Antibody Fv Changes Against a LytTR Family Transcriptional Regulator

The target is a LytTR family transcriptional regulator from Neolewinella, and the sequence shown may be only one domain of it.

Target sequence, numbered from its first residue: MAFQSGQLTITSDPRSPDPRRDRIYVHYKKRMTRIMTSEIRYVEANRAYCHLVTTDGREFTLSLSLGALERQLPQGNIIRIHRSYLANVLHIDGIGDKALRTGKKTLPLSRNCREELFRRIRVIGKG

Starting antibody Fv, each chain numbered sequentially from its own first residue: VH: DVQLQESGPSLVKPSQTLSLTCSVTGDSIIDHYWSWIRKFPGNRLEYMGYVSNRGNTDYNPSLKSRISITRDTSKNQYYLDLNSVTTEDTATYYCANLTREYWGQGTLVTVSA VL: DIVLTQSPATLSVTPGNSVSLSCRASQSIDEFLHWYQQKSHESPRLLIKYASTLESGIPSRFRGRGRGTRFRLSINSVETEDFGMYFCQQSLDDPSTFGGGTKLEIK

The two are predicted to dock like this:
Amino acid sequence: MAFQSGQLTITSDPRSPDPRRDRIYVHYKKRMTRIMTSEIRYVEANRAYCHLVTTDGREFTLSLSLGALERQLPQGNIIRIHRSYLANVLHIDGIGDKALRTGKKTLPLSRNCREELFRRIRVIGKG
Amino acid sequence: DVQLQESGPSLVKPSQTLSLTCSVTGDSIIDHYWSWIRKFPGNRLEYMGYVSNRGNTDYNPSLKSRISITRDTSKNQYYLDLNSVTTEDTATYYCANLTREYWGQGTLVTVSA
Amino acid sequence: DIVLTQSPATLSVTPGNSVSLSCRASQSIDEFLHWYQQKSHESPRLLIKYASTLESGIPSRFRGRGRGTRFRLSINSVETEDFGMYFCQQSLDDPSTFGGGTKLEIK
């Protein structure tokens, strides 16, 4: 199918890659390192810093609070799930009553965060 | 250095509202979860609830509708209001950030006629 | 609510000896169990997070283990500054809850 009837002139495709939305740059080991947002599995708060864990198991220690990181992340699939965790919805493999699973990791899911999580996923009804 | 300091009355009469302030210095409260915990005579700890970095709250059901936790980001303070107190609410009250492990010194509040 | 049951309620020990404290959860909390110490007139101090991870600045004589419903805190060669209250706390379910505590006292 080359074209549909009713074509319009489109100057840009809003779905084109946007480097301000699909990646972040973090200060790590004296250099700025790129992390694709799709590669982020979860982030764990640890006192004054955060541990960002990627899908391939790399870990980055970031010197900022989880809330500060949350504000600076591009809008997208990385959401707050608990006072101590952000998770990437793309990599959630299971959702239980009080916890979720991402790969081999189990993370707590606070009840205040459940509503936002469920707004971002499609759940097949019992019918 | 981050410091948390509870303030408020040390004596409250039954049926009144217990109101406490947590003043935070050395960091902004806007990006964090902020909790209240209390310790009863006899050394039992009770988690009371929190206000989140987005202003949402979650409360211990044992406190039901008696509790309110609020914040004022412009003053860098957050608050506890506990309505309709009884002598069983006598405790040392702590404000805390349980993610970064900052605790206030605690303030003893006695509920007595 | 998840109930945490600590035992024993009181544990008397001579400095230099080792002790073990128990915390049992009413349902599985996976690894989301933390241990706090509270000395008289002080705020609680985190010792162990996520069942077994030693908090920065805490002496290595403290060790946590467990998963699911049964957890233990061990103190090798108890020192005089270790006497006080010990609480477990779960962070899986809302509301978060504390155990009833174990008092560690000098024998």

Every structure and every outcome below is computed by a structure prediction model, and none has been checked by experiment.

1. The first mutant carries one change to the starting design, heavy-chain N56->G in CDR-H2, and its predicted binding is sharply reduced. In the template, N56 makes only slight contact with target N112, and G56 has no lasting contact with the target. Nearby, heavy-chain D58 no longer packs against target R111. Glycine has no side chain to offer, but so small a loss of contact does not account for so large a drop. The template stays as it is.

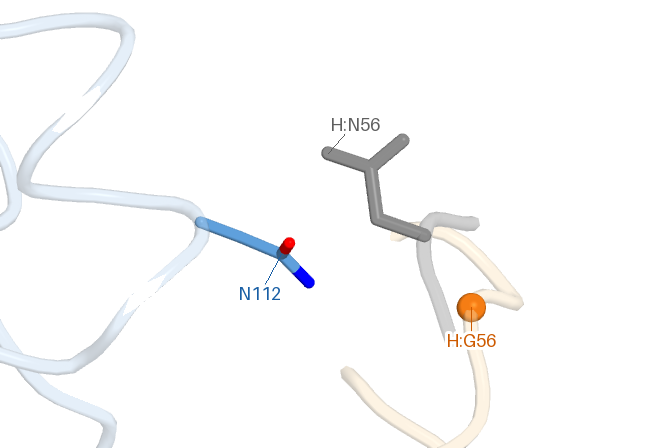
Heavy-chain N56->G near target N112, with the old side chain in gray, the new one in orange and the target in blue. Dashes in these pictures mark polar contacts in a single prediction; the text goes by what most predictions agree on, which may be fewer bonds.

2. This mutant combines heavy-chain Y50->F in CDR-H2 with light-chain S91->I in CDR-L3, and it outperforms the template in silico. Y50 hydrogen-bonds to target N112; F50, lacking the hydroxyl, packs against the same residue instead. The backbone of S91 hydrogen-bonds to target H82, while I91 lightly touches H82, R83 and P108. Light-chain Y50 also gains packing on target Y85, although a backbone hydrogen bond from heavy-chain T57 to N112 and a salt bridge from light-chain E31 to K105 disappear. Both changes add nonpolar character, which may help, but they are not tested apart. F50 and I91 are carried forward together.

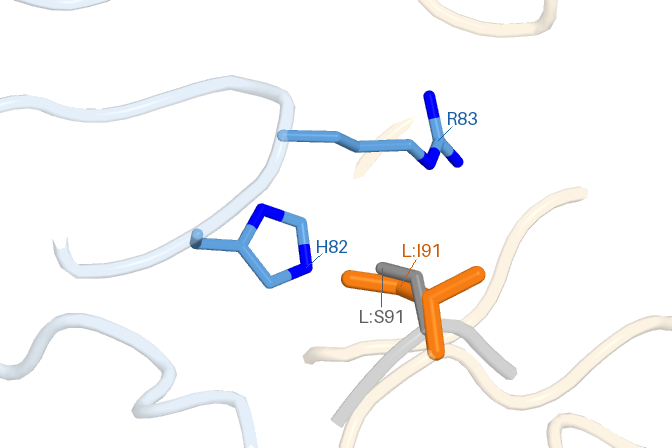
Light-chain S91->I near target H82 and R83.

3. Two heavy-chain CDR-H2 changes come next, F50->W and D58->T, and together they underperform the template in silico. W50 still packs against target N112, as F50 does. At position 58 the difference is greater: D58 forms a salt bridge with target R111, whereas T58 makes only slight contact with N112. Some contacts appear elsewhere, including a salt bridge from light-chain D93 to R111, but others vanish, among them the backbone hydrogen bond from heavy-chain Y59 to R111. Losing the negative charge of D58 beside an arginine is a plausible cause, though the tryptophan cannot be cleared. Neither change is kept.

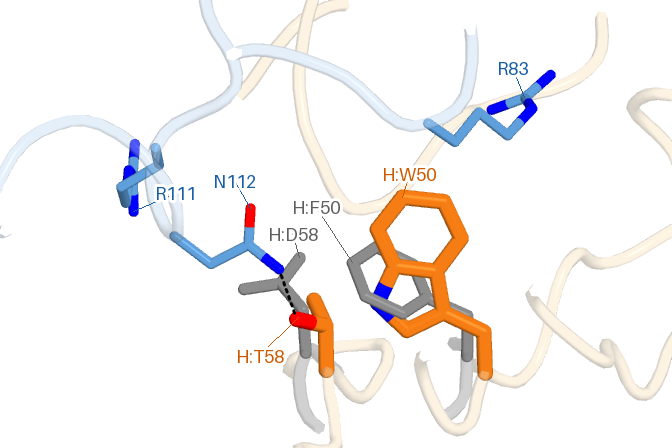
Heavy-chain F50->W and D58->T near target R83, R111 and N112.

4. Heavy-chain T99->I in CDR-H3 is tested alone, and predicted binding is improved. The side chain of T99 hydrogen-bonds to the backbone of target R83; I99 gives that up and packs against R83 and S84. Around it, heavy-chain E101 now packs on target R47, and the backbone of light-chain I91 hydrogen-bonds to H82. Heavy-chain F50, however, no longer packs on N112. The larger, nonpolar isoleucine probably covers more of the target's surface here than threonine does. I99 joins the template.

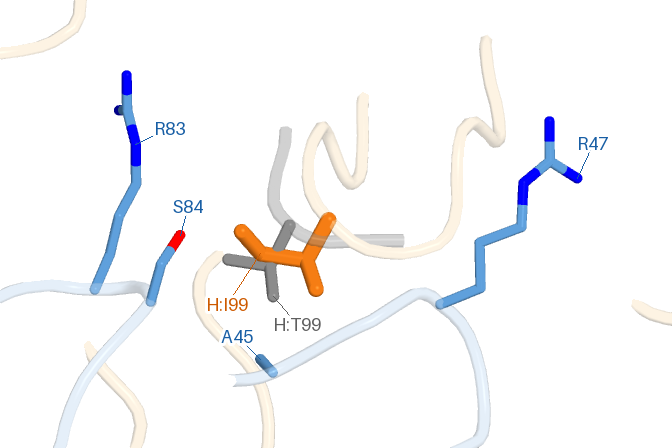
Heavy-chain T99->I near target A45, R47, R83 and S84.

5. The next mutant pairs heavy-chain I30->R in CDR-H1 with heavy-chain N56->K in CDR-H2, and predicted binding is essentially unchanged. Neither I30 nor N56 has a lasting target contact in the current template. R30 packs against target R71 despite carrying the same positive charge, and K56 lightly touches N112. Any gain from the new packing may be offset by repulsion between the two arginines. The template is left alone.

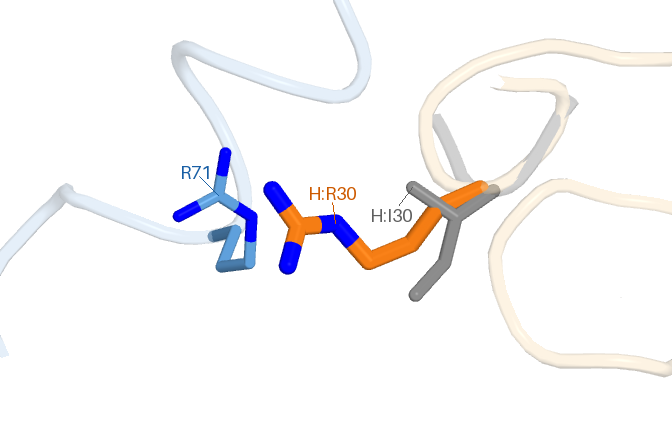
Heavy-chain I30->R near target R71.

6. Here heavy-chain R100->F replaces a charged residue of CDR-H3 with an aromatic one, and predicted binding is sharply reduced. In the template, R100 packs against target R47 and A48. With F100, the model no longer places the antibody on this site with confidence, so there are no new contacts to compare. Phenylalanine is also large, so bulk alone does not seem to be enough; the polar, charged end of arginine may matter. R100 stays.

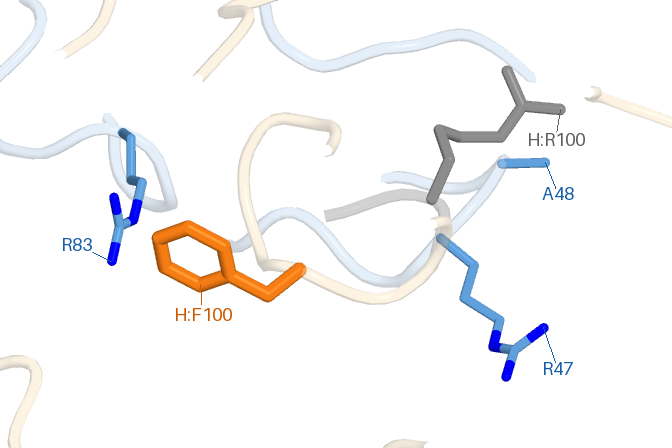
Heavy-chain R100->F laid onto the earlier design's pose, near target R47, A48 and R83.

7. Light-chain D94->E, in CDR-L3, lengthens an acidic side chain, and the mutant performs about as well as the template in silico. D94 forms a salt bridge with target R83 and a hydrogen bond to S110, while its backbone hydrogen-bonds to R111. E94 shows only packing against S110. The retained negative charge, in a region that includes R83 and R111, may explain why these lost contacts cost so little. Aspartate is retained.

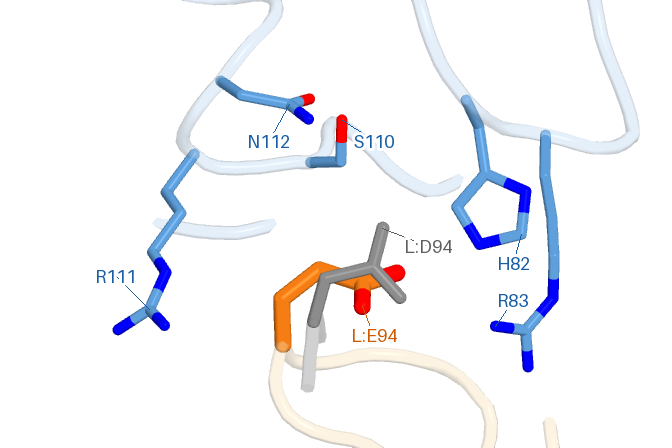
Light-chain D94->E near target H82, R83, S110, R111 and N112.

8. Two light-chain changes are made at once, E31->K in CDR-L1 and I91->S in CDR-L3, and predicted binding is reduced. E31 lightly touches target K105; K31 puts a second positive charge close to that lysine. S91 keeps the backbone hydrogen bond to H82 that I91 makes, so what changes there is the side chain. Light-chain F32 gains packing on target Y85, but heavy-chain E101 loses its packing on R47 and light-chain D94 its hydrogen bond to S110. Like-charge repulsion at K105 and the loss of a nonpolar side chain are both possible reasons, and this mutant cannot separate them. E31 and I91 remain.

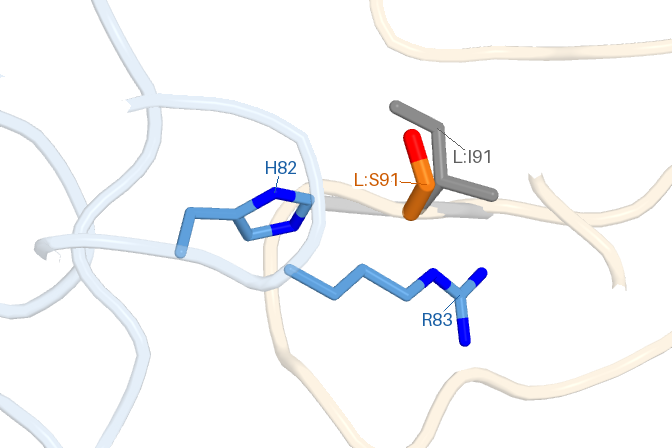
Light-chain I91->S near target H82 and R83.

9. Heavy-chain N53->K, in CDR-H2, swaps a neutral polar residue for a longer, positively charged one, and predicted binding is sharply reduced. N53 hydrogen-bonds to target E70. A lysine might be expected to suit that glutamate, yet the model finds no dependable placement for the mutant. Opposite charge is evidently not sufficient here, and the greater length of lysine may be the difficulty. The template keeps N53.

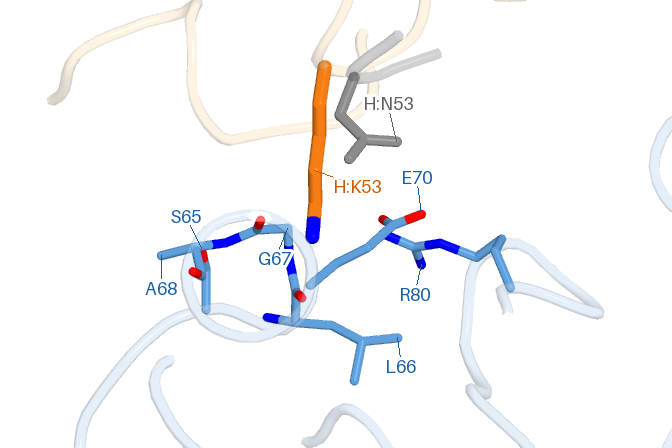
Heavy-chain N53->K laid onto the earlier design's pose, near target S65, L66, G67, A68, E70 and R80.

10. This mutant joins heavy-chain R100->G in CDR-H3 to light-chain D94->Y in CDR-L3, and it falls far below the template in silico. The template's R100 packs on target R47 and A48, and its D94 engages R83, S110 and R111. With both replaced, the predicted complex is too uncertain to read contacts from. Each change removes a charged side chain from the interface, which may be the cause, but the result does not show how the damage divides between them. Both are dropped.

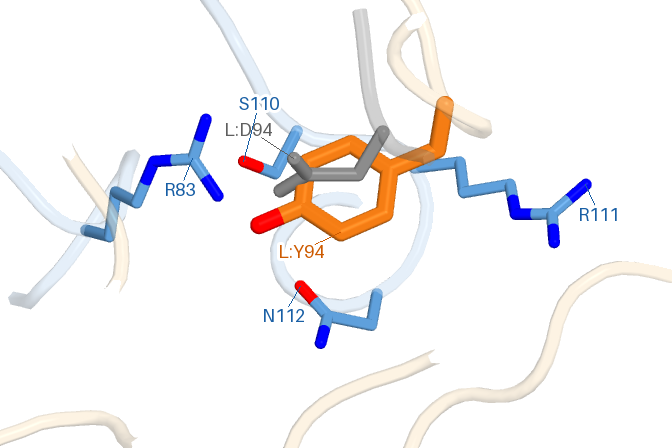
Light-chain D94->Y laid onto the earlier design's pose, near target R83, S110, R111 and N112.

11. Light-chain D94->K now reverses the charge at that CDR-L3 position on its own, and predicted binding is sharply reduced. D94 has its salt bridge with target R83 and sits close to R111. K94 would bring a positive charge to these two arginines, and repulsion is the likely reason that the model loses a confident arrangement. D94 stays in the template.

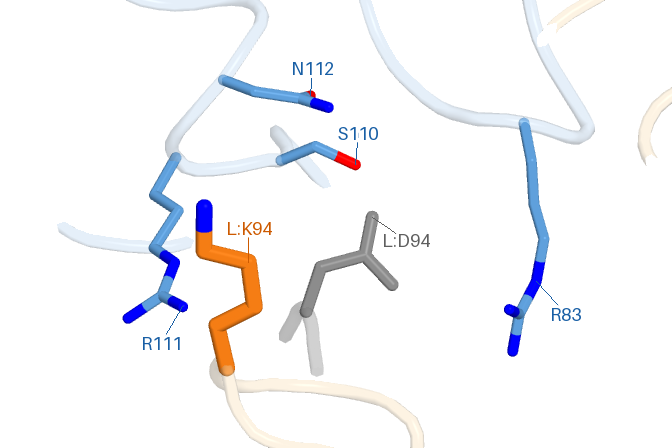
Light-chain D94->K laid onto the earlier design's pose, near target R83, S110, R111 and N112.

12. Light-chain P95->A, also in CDR-L3, is a single change, and predicted binding is improved. P95 makes only slight contact with target R111, and A95 has no lasting contact at all, so the residue's own contacts do not explain the gain. Its neighbors do shift: the backbone of light-chain L92 now hydrogen-bonds to target H82, and D94 both hydrogen-bonds to H82 and packs on it. In exchange, heavy-chain Y47 loses a hydrogen bond to R83, and two backbone hydrogen bonds to R111 are lost. The smaller alanine may let the loop settle better against H82. A95 is carried forward.

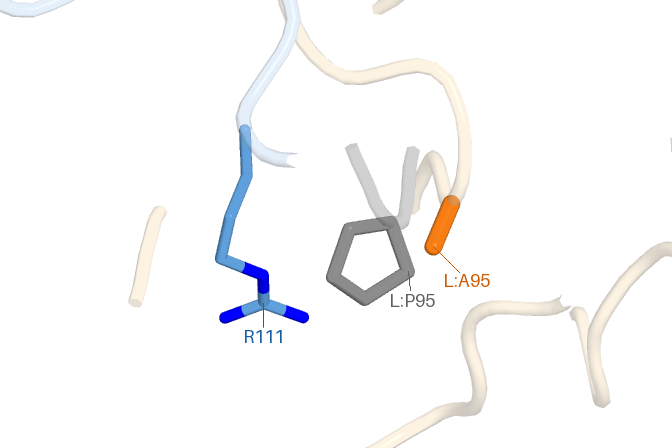
Light-chain P95->A near target R111.

13. Heavy-chain R54->S, in CDR-H2, leaves predicted binding about the same. R54 forms a salt bridge with target E70, and S54, shorter and uncharged, has no lasting contact. The salt bridge therefore seems to contribute little to the prediction, perhaps because the neighboring N53 also hydrogen-bonds to E70. The template keeps its arginine.

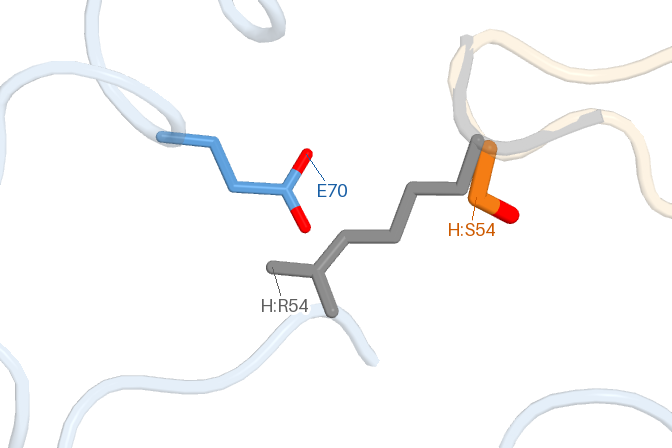
Heavy-chain R54->S near target E70.

14. Heavy-chain D31->G, in CDR-H1, removes an acidic side chain, and predicted binding is sharply reduced. D31 packs against target G67 and A68 and forms a salt bridge with R71; G31 keeps just a slight contact with G67. The backbone hydrogen bond from heavy-chain T57 to N112 goes as well. Losing the negative charge that faces R71 is the likeliest reason. D31 stays.

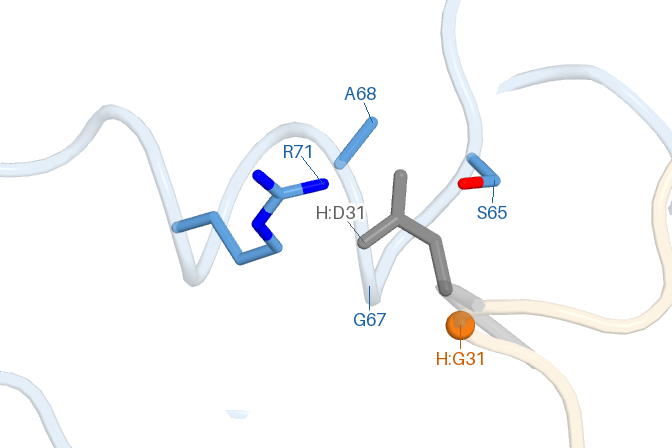
Heavy-chain D31->G near target S65, G67, A68 and R71.

The best design overall is therefore the mutant from paragraph 12, which carries heavy-chain Y50->F and T99->I and light-chain S91->I and P95->A. Its predicted binding is far better than that of the starting design.

Final antibody Fv: VH: DVQLQESGPSLVKPSQTLSLTCSVTGDSIIDHYWSWIRKFPGNRLEYMGFVSNRGNTDYNPSLKSRISITRDTSKNQYYLDLNSVTTEDTATYYCANLIREYWGQGTLVTVSA VL: DIVLTQSPATLSVTPGNSVSLSCRASQSIDEFLHWYQQKSHESPRLLIKYASTLESGIPSRFRGRGRGTRFRLSINSVETEDFGMYFCQQILDDASTFGGGTKLEIK

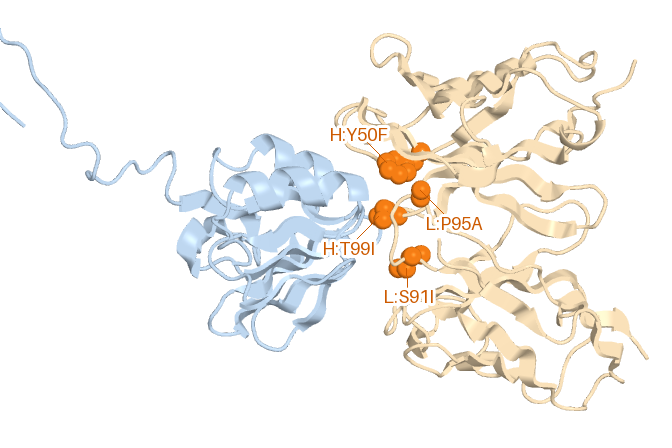
The whole final complex, with the target in pale blue, the antibody in pale orange and the side chains that differ from the start as orange spheres.

This target presents many positive charges, and the predictions favor meeting them with acids. Heavy-chain D31 faces R71 and does not tolerate glycine. Light-chain 94 accepts aspartate or glutamate but not lysine; tyrosine also fails there, though only alongside a change at heavy-chain R100. Heavy-chain D58, opposite R111, looks worth keeping, but its replacement was tested only together with W50. Light-chain E55 and D93, which pair with R47 and K98, are untested.

Charge matching is not the whole story. Heavy-chain position 100 favors arginine beside R47 and A48: phenylalanine fails alone, and glycine fails in a pair. Heavy-chain position 53 favors asparagine, not lysine, next to E70, while heavy-chain R54 can become serine at little predicted cost. At heavy-chain position 56, glycine is best avoided, though lysine is tolerated alongside R30.

Nonpolar side chains are favored at selected points. Isoleucine beats threonine at heavy-chain position 99, against R83 and S84. Heavy-chain F50 and light-chain I91 help as a pair, with their separate shares unknown. At light-chain position 95, alanine is preferred to proline, apparently through its neighbors. Above all, the predictions advise against placing new positive charge near R83 and R111.